Researcher: The target is a bacterial acyl-CoA thioesterase, with this sequence: MTSPSSPLPPSATETRMVDMVFPDQTNHYGTLFGGQALRLMDMSAFITASRYARRTVVTASSERVDFHTPVRQGQLVELVGRVVATGRTSLTVDVELYSEDLLSGARLLCTRGRFILVALDAERRPTAVPPLAPENQT

The starting minibinder is: DVEEFIEDLLDFSGAPPKSDKRHRYRKGDDTIYVVRVKYEDGTRWEIIVTVDPDNRYRVRLRRLSEDDQ

Predicted complex (target, then binder):
Amino acid sequence: MTSPSSPLPPSATETRMVDMVFPDQTNHYGTLFGGQALRLMDMSAFITASRYARRTVVTASSERVDFHTPVRQGQLVELVGRVVATGRTSLTVDVELYSEDLLSGARLLCTRGRFILVALDAERRPTAVPPLAPENQT
Amino acid sequence: DVEEFIEDLLDFSGAPPKSDKRHRYRKGDDTIYVVRVKYEDGTRWEIIVTVDPDNRYRVRLRRLSEDDQ
């Protein structure tokens, strides 16, 4: 595998996931555990980066994960992951986590974070990723 | 409660936590909690929780390698 450089179409930089919050994922007050929310966000970042780079990826770090608005049991959770920057071997994925009321459809941004992932080759060494196309940067 | 938040946060990896070390310090108006945690699957993480004056939490995590000992 030697040729990664093609720009991706705009929709290929974004991945959406929807899930339901069940009681065993919530604390005593019926709100989603922070660790569970973070786990979902890491998964969103992983999937988003994997689909963009078509490489094995690992999360190296995350930053600015805000835990201000809880998601409650019985709500849907939607995660939107978007590749917003690339380095030579790294990807930056912004992840937003929304709650959605199943009945009314009301939707609220609950948490967001920025994840740094590194692409790896078959020997698990850092490897180059496709550069982000100018159209995707606005 | 930041201590309860940190305990909840330790579940993020999916593996049971095995041990952790914690430090707390002030940086300007923020309180910084640094947690190094080892999980039963052998993975190790550094988790940094920043608590600002408005009681907002910001979290950073970094996976530790053998070289980070």

Modeller: Every structure and binding effect we discuss is computed, not measured.

Researcher: Characterise the predicted binding outcome of changing the binder's leucine 9 to tyrosine, arginine 60 to valine and arginine 63 to leucine.

Modeller: Impaired binding is predicted. Position 9 is in the first helix, and the others are in the fourth strand. Neither this mutant nor the starting design docks convincingly, so contacts cannot explain the loss. The start remains the incumbent.

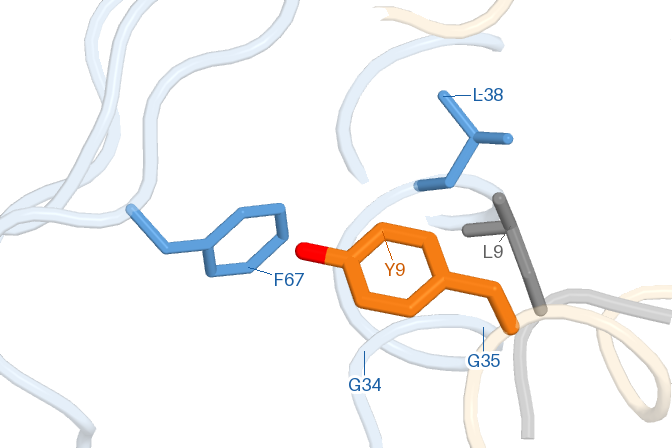
Leucine 9 to tyrosine with target Gly34, Gly35, Leu38 and Phe67, the old side chain gray, the new one orange and the target's residues blue. The close-ups each come from a single predicted structure, whose polar contacts are dashed; a bond that most other predictions lack is treated as absent in the text.

Researcher: Would ordering valine 59 to tryptophan, arginine 60 to serine and leucine 61 to asparagine give me a better binder?

Modeller: No, a worse one is expected. These edits rewrite the middle of the fourth strand, adding bulk at 59 and polarity at 61, but there is still no reliable placement to interpret.

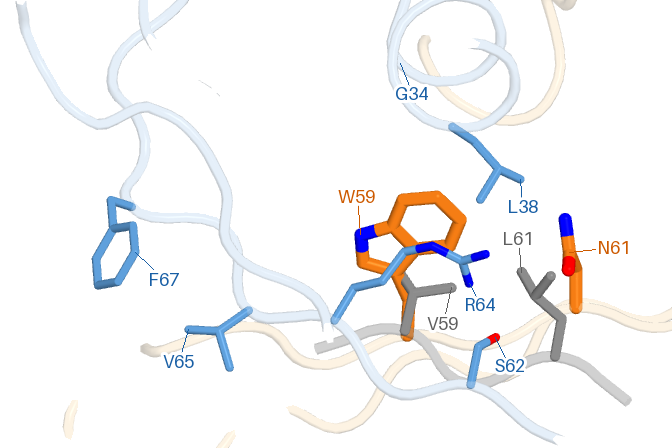
Valine 59 to tryptophan and leucine 61 to asparagine, with target Leu38, Ser62, Val65 and Phe67.

Researcher: Is the mutant with phenylalanine 12 to tyrosine and tyrosine 57 to alanine going to bind worse?

Modeller: Yes, worse, by prediction. The helix gains a hydroxyl and the fourth strand loses a ring. The binding geometry stays uncertain, leaving the cause open.

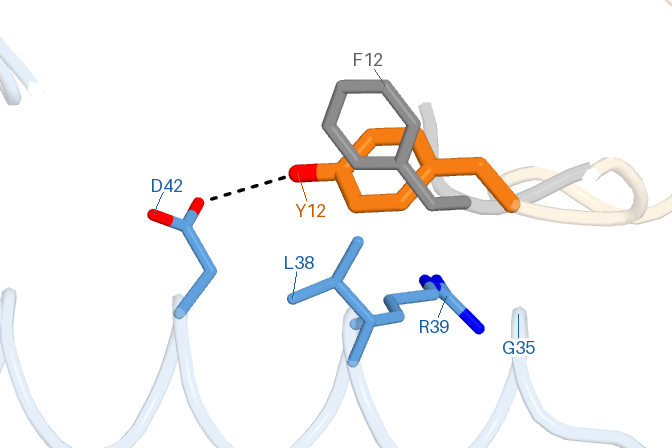
Phenylalanine 12 to tyrosine, with target Leu38, Arg39 and Asp42.

Researcher: With leucine 9 to valine and arginine 58 to serine, does it hold onto the target as well as before?

Modeller: Yes, and it is predicted to hold far better. A well-defined complex appears, with the binder's fourth strand pairing along the target's backbone from Ala60 to Phe67. Binder Ser58 hydrogen-bonds to target Arg64 and rests against it and Asp66, while binder Val9 grazes target Gly35 and Leu38. Smaller side chains may let the surfaces meet, and removing an arginine may ease repulsion from target Arg64, though neither edit is isolated. This is the new incumbent.

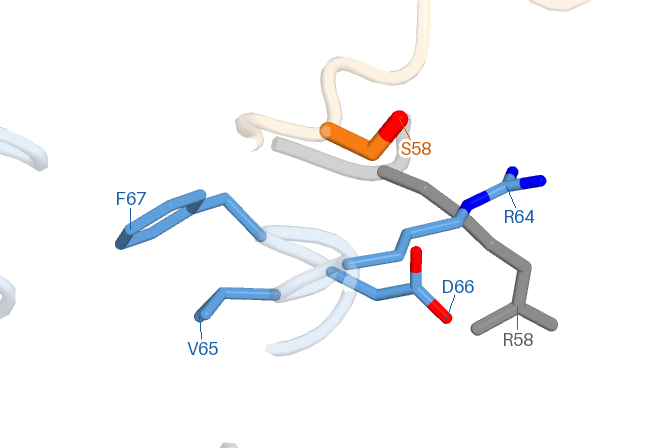
Arginine 58 to serine, with target Arg64, Val65, Asp66 and Phe67.

Researcher: What is the forecast for aspartate 8 to glutamate, phenylalanine 12 to methionine and arginine 56 to glutamine?

Modeller: Weaker predicted binding. In the helix, Glu8 keeps the aspartate's contact with target Phe33 and its hydrogen bonds to the backbone of Gly34 and Gly35. Binder Met12 reaches past target Leu38 to Arg39 and Asp42, and on the strand Gln56 still meets target His68. Binder Leu61, however, stops packing against target Ser62. The wider contact may not repay that loss or the exchange of a rigid ring for a flexible chain.

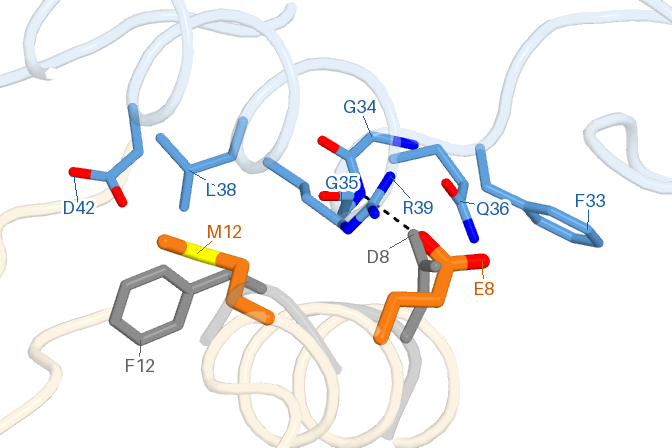
Aspartate 8 to glutamate and phenylalanine 12 to methionine, with target Phe33, Gly34, Gly35, Leu38, Arg39 and Asp42.

Researcher: Would arginine 60 to tryptophan with arginine 63 to serine be an upgrade?

Modeller: No, it is modelled as a worse binder. Trp60 adds target Glu63 to the strand's existing contact with Arg64, and binder Ser63 preserves the packing and backbone pairing with target Ala60. The contacts show no obvious defect, though losing positive charge near target Glu63 could matter.

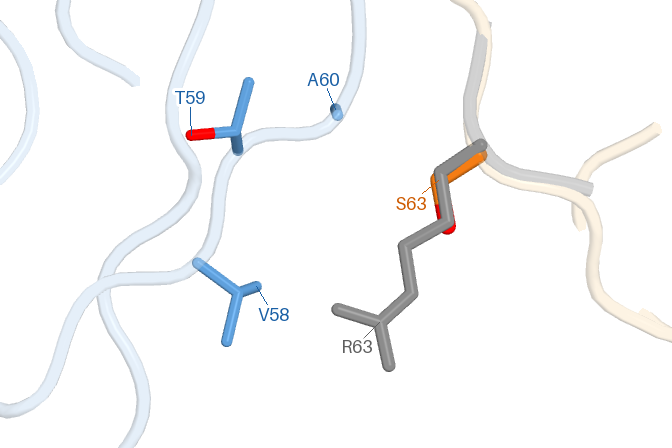
Arginine 63 to serine, with target Val58, Thr59 and Ala60.

Researcher: Will aspartate 8 to tyrosine, leucine 61 to valine and arginine 62 to lysine bind worse?

Modeller: Yes, far worse in the prediction, with no dependable docking left. In the incumbent, Asp8 sits against the backbone of target Gly34 and Gly35, where a ring may not fit. Binder Leu61 reaches target Leu38 and Ser62, which valine may be too short to do. Binder Arg62 only brushes target Ala60 and Ser61, making its edit a less likely cause.

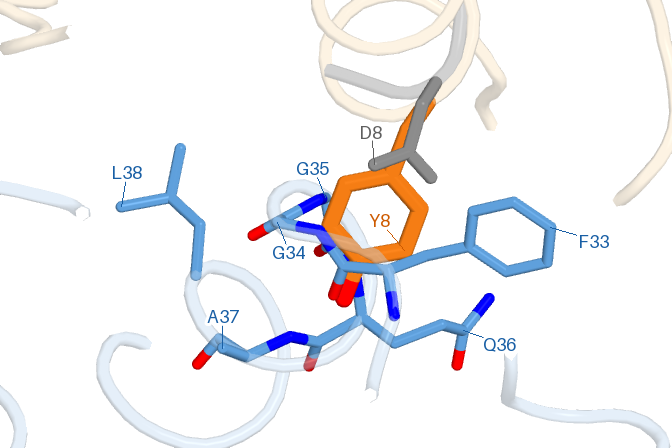
Aspartate 8 to tyrosine, laid onto the earlier design's pose, with target Phe33, Gly34, Gly35 and Leu38.

Researcher: Does the grip hold up with glutamate 4 to aspartate and arginine 60 to phenylalanine?

Modeller: No, it is expected to hold less well. Shortening the helix's Glu4 removes a faint touch on target Phe33. Binder Phe60 lies against target Glu63 and Arg64, as tryptophan did. Both mutants fare worse, suggesting that this charged patch does not reward a ring, although each carries another edit.

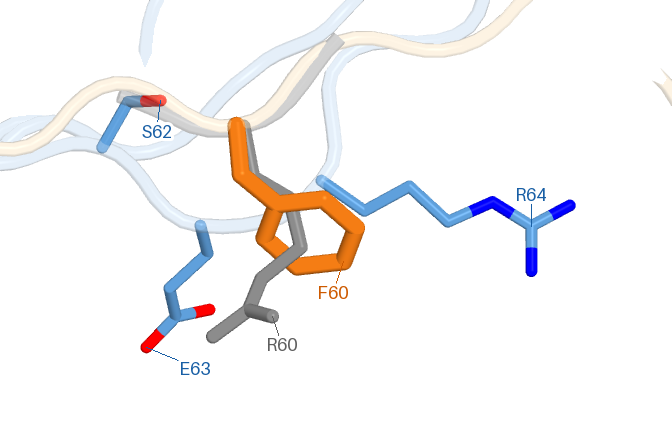
Arginine 60 to phenylalanine, with target Ser62, Glu63 and Arg64.

Researcher: Characterise tyrosine 57 to phenylalanine with valine 59 to leucine.

Modeller: Predicted binding is impaired. Both strand positions keep their backbone hydrogen bonds, 57 to target Phe67 and 59 to target Val65. Where valine packed against target Phe67, leucine also reaches Leu38 and Val65. It may crowd that hydrophobic patch, and it favors strands less than valine does, but the missing hydroxyl could also contribute.

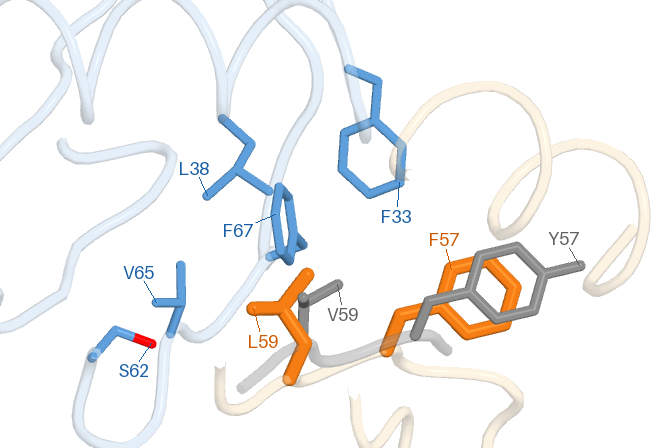
Valine 59 to leucine and tyrosine 57 to phenylalanine, with target Leu38, Val65 and Phe67.

Researcher: Would ordering aspartate 8 to serine, aspartate 11 to serine and arginine 62 to lysine get me a better binder?

Modeller: Yes, a better one is predicted. Binder Ser8 keeps the contact with target Phe33 and the hydrogen bond to Gly35's backbone, giving up the one to Gly34. Like their predecessors, binder Ser11 skims target Arg39, and binder Lys62 skims target Ala60 and Ser61. Contacts alone do not explain the gain, but a neutral serine at 8 may cost less to strip of water than a carboxylate. All three edits enter the incumbent.

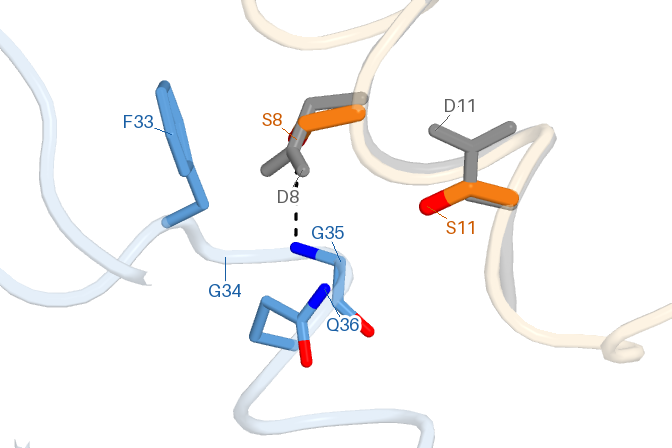
Aspartates 8 and 11 to serine, with target Phe33, Gly34, Gly35 and Gln36.

Researcher: Is the mutant with phenylalanine 5 to asparagine, valine 9 to alanine and tyrosine 57 to alanine going to bind worse?

Modeller: Yes, predicted binding falls sharply and the complex becomes uncertain. The helix loses Phe5, which packed against target Phe67, and trims Val9 beside target Gly35 and Leu38. Binder Tyr57 paired with target Phe67 through its backbone, which alanine could also do. Lost hydrophobic cover is therefore a plausible cause.

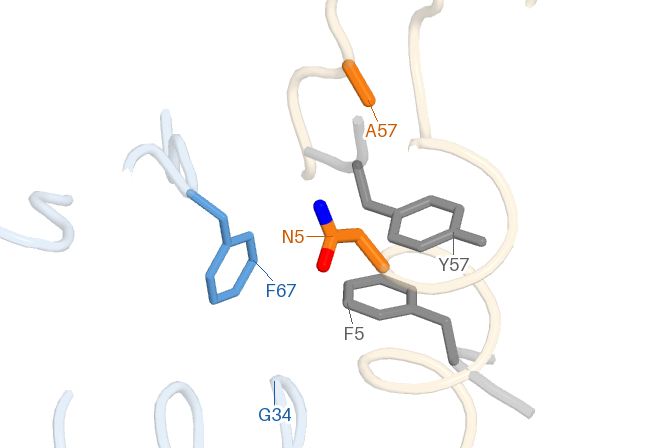
Tyrosine 57 to alanine and phenylalanine 5 to asparagine, with target Gly34 and Phe67.

Researcher: Does it hold on as well with lysine 38 to glutamate and tyrosine 57 to proline?

Modeller: Yes, about as well, computationally. Binder position 38, in the second strand, has no lasting target contact with either charge. Pro57 retains the backbone hydrogen bond to target Phe67, presumably through its carbonyl, since proline has no amide hydrogen. The tyrosine ring thus seems dispensable. The incumbent stays.

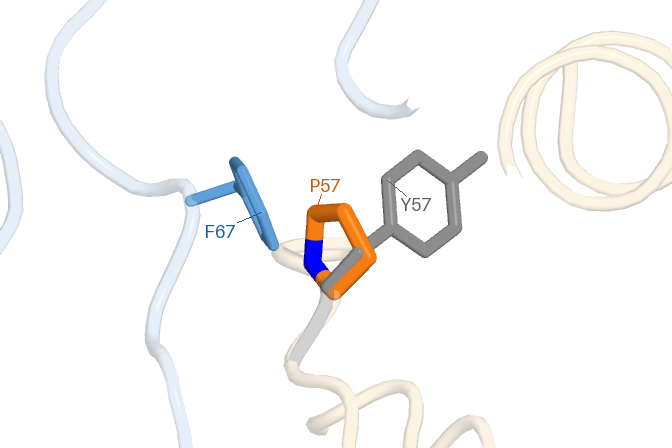
Tyrosine 57 to proline, with target Phe67.

Researcher: What outcome do you expect from phenylalanine 5 to tyrosine, phenylalanine 12 to tryptophan and valine 59 to isoleucine?

Modeller: I expect impaired binding. Binder Tyr5 meets target Gly34 instead of Phe67. Binder Trp12 extends from target Leu38 to Asp42, and binder Ile59 adds target Leu38 while keeping Phe67 and its backbone pairing. Every edit adds bulk, so crowding or the lost ring-to-ring contact could be responsible.

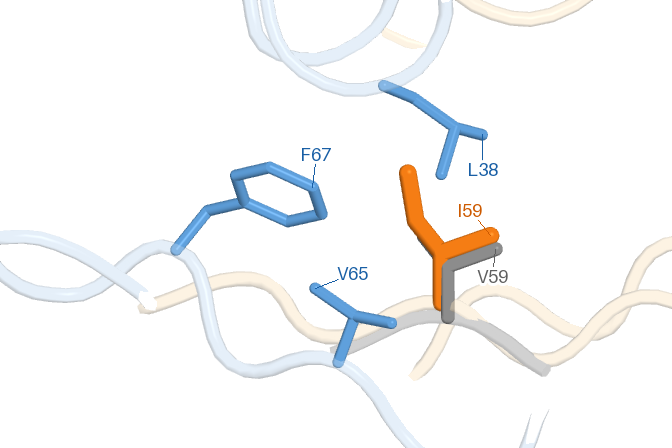
Valine 59 to isoleucine, with target Leu38, Val65 and Phe67.

Researcher: Would aspartate 52 to threonine and glutamine 69 to asparagine improve on the incumbent?

Modeller: No, they give a roughly equivalent predicted binder. Position 52, in the third strand, loses a marginal contact with target His68, and the binder's tail residue makes no persistent contact either way. Both appear peripheral, and neither edit is kept.

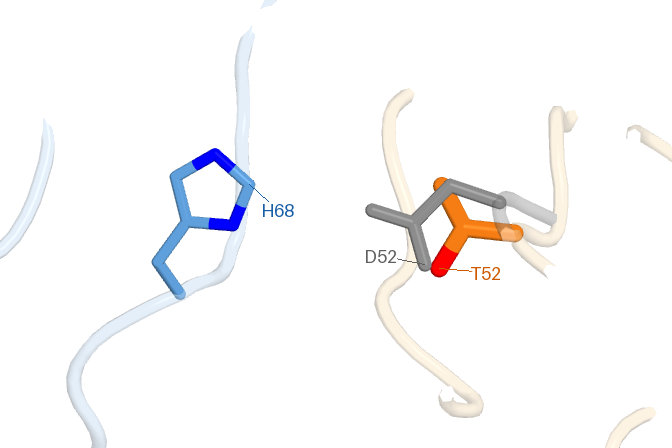
Aspartate 52 to threonine, with target His68.

Researcher: Will serine 11 to aspartate with leucine 61 to glycine bind worse?

Modeller: Yes, it is modelled as far worse. The backbone of binder Asp11 hydrogen-bonds to target Arg39, and binder Gly61 keeps its hydrogen bonds to target Ser62. But leucine's packing against target Leu38 and Ser62 vanishes. Binder Ser8, Arg56 and Arg60 also lose their packing, while its Glu4 picks up target His28. Aspartate 11 was present in an earlier well-docked design, so I suspect glycine, which leaves a gap and loosens the strand.

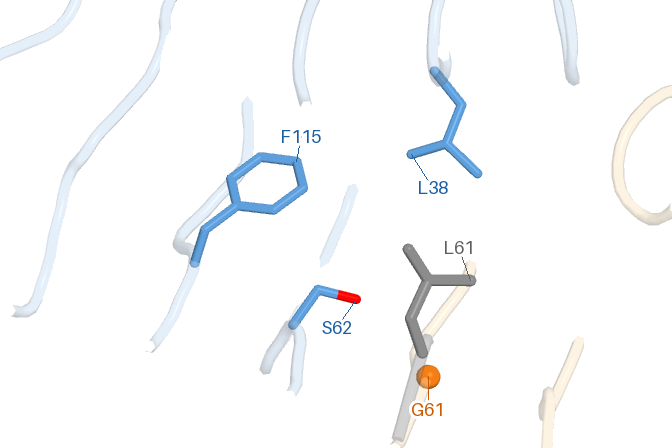
Leucine 61 to glycine, with target Leu38, Ser62 and Phe115.

Researcher: Does it still hold on with valine 59 to aspartate, arginine 60 to tyrosine and arginine 63 to isoleucine?

Modeller: No, it is predicted to hold far less well, and no trustworthy placement remains. Aspartate would bury a charge where binder Val59 met target Phe67, the likeliest problem. The other edits replace arginines that rested on target Arg64 and Ala60, and may share the blame.

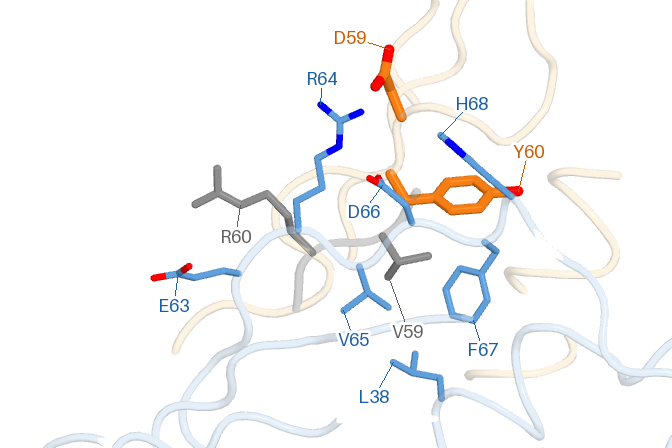
Valine 59 to aspartate and arginine 60 to tyrosine, laid onto the earlier design's pose, with target Leu38, Glu63, Arg64, Val65 and Phe67.

Researcher: Which design is best overall?

Modeller: The incumbent carrying Ser8, Val9, Ser11, Ser58 and Lys62, which has a confidently modelled interface and is predicted to bind far better than the start. Its sequence is: DVEEFIESVLSFSGAPPKSDKRHRYRKGDDTIYVVRVKYEDGTRWEIIVTVDPDNRYSVRLKRLSEDDQ

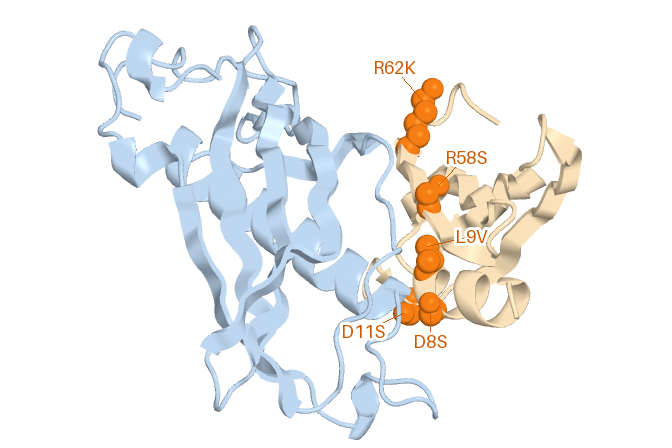
The final complex, with the target pale blue, the binder pale orange and side chains that differ from the start as orange spheres.

Researcher: What does this target want from a binder?

Modeller: The predictions favor a strand whose positions 57, 59, 61 and 63 pair with the backbone of target Phe67, Val65, Ser62 and Ala60. Beside it, they favor fitted hydrophobic side chains: binder Phe5 and Val59 against target Phe67, and binder Phe12 and Leu61 against target Leu38. Binder Trp45 and Arg56 add packing on target Thr59 and His68.

Small residues appear to suit the close approaches, with binder Ser8 and Val9 near target Gly35, and binder Ser58 beside target Arg64 and Asp66. Most of this is inferred from combined edits, but the predictions argue against extra bulk at binder positions 8, 12 and 59, a charge at 59, rings at 60, and shrinking 5 or 61.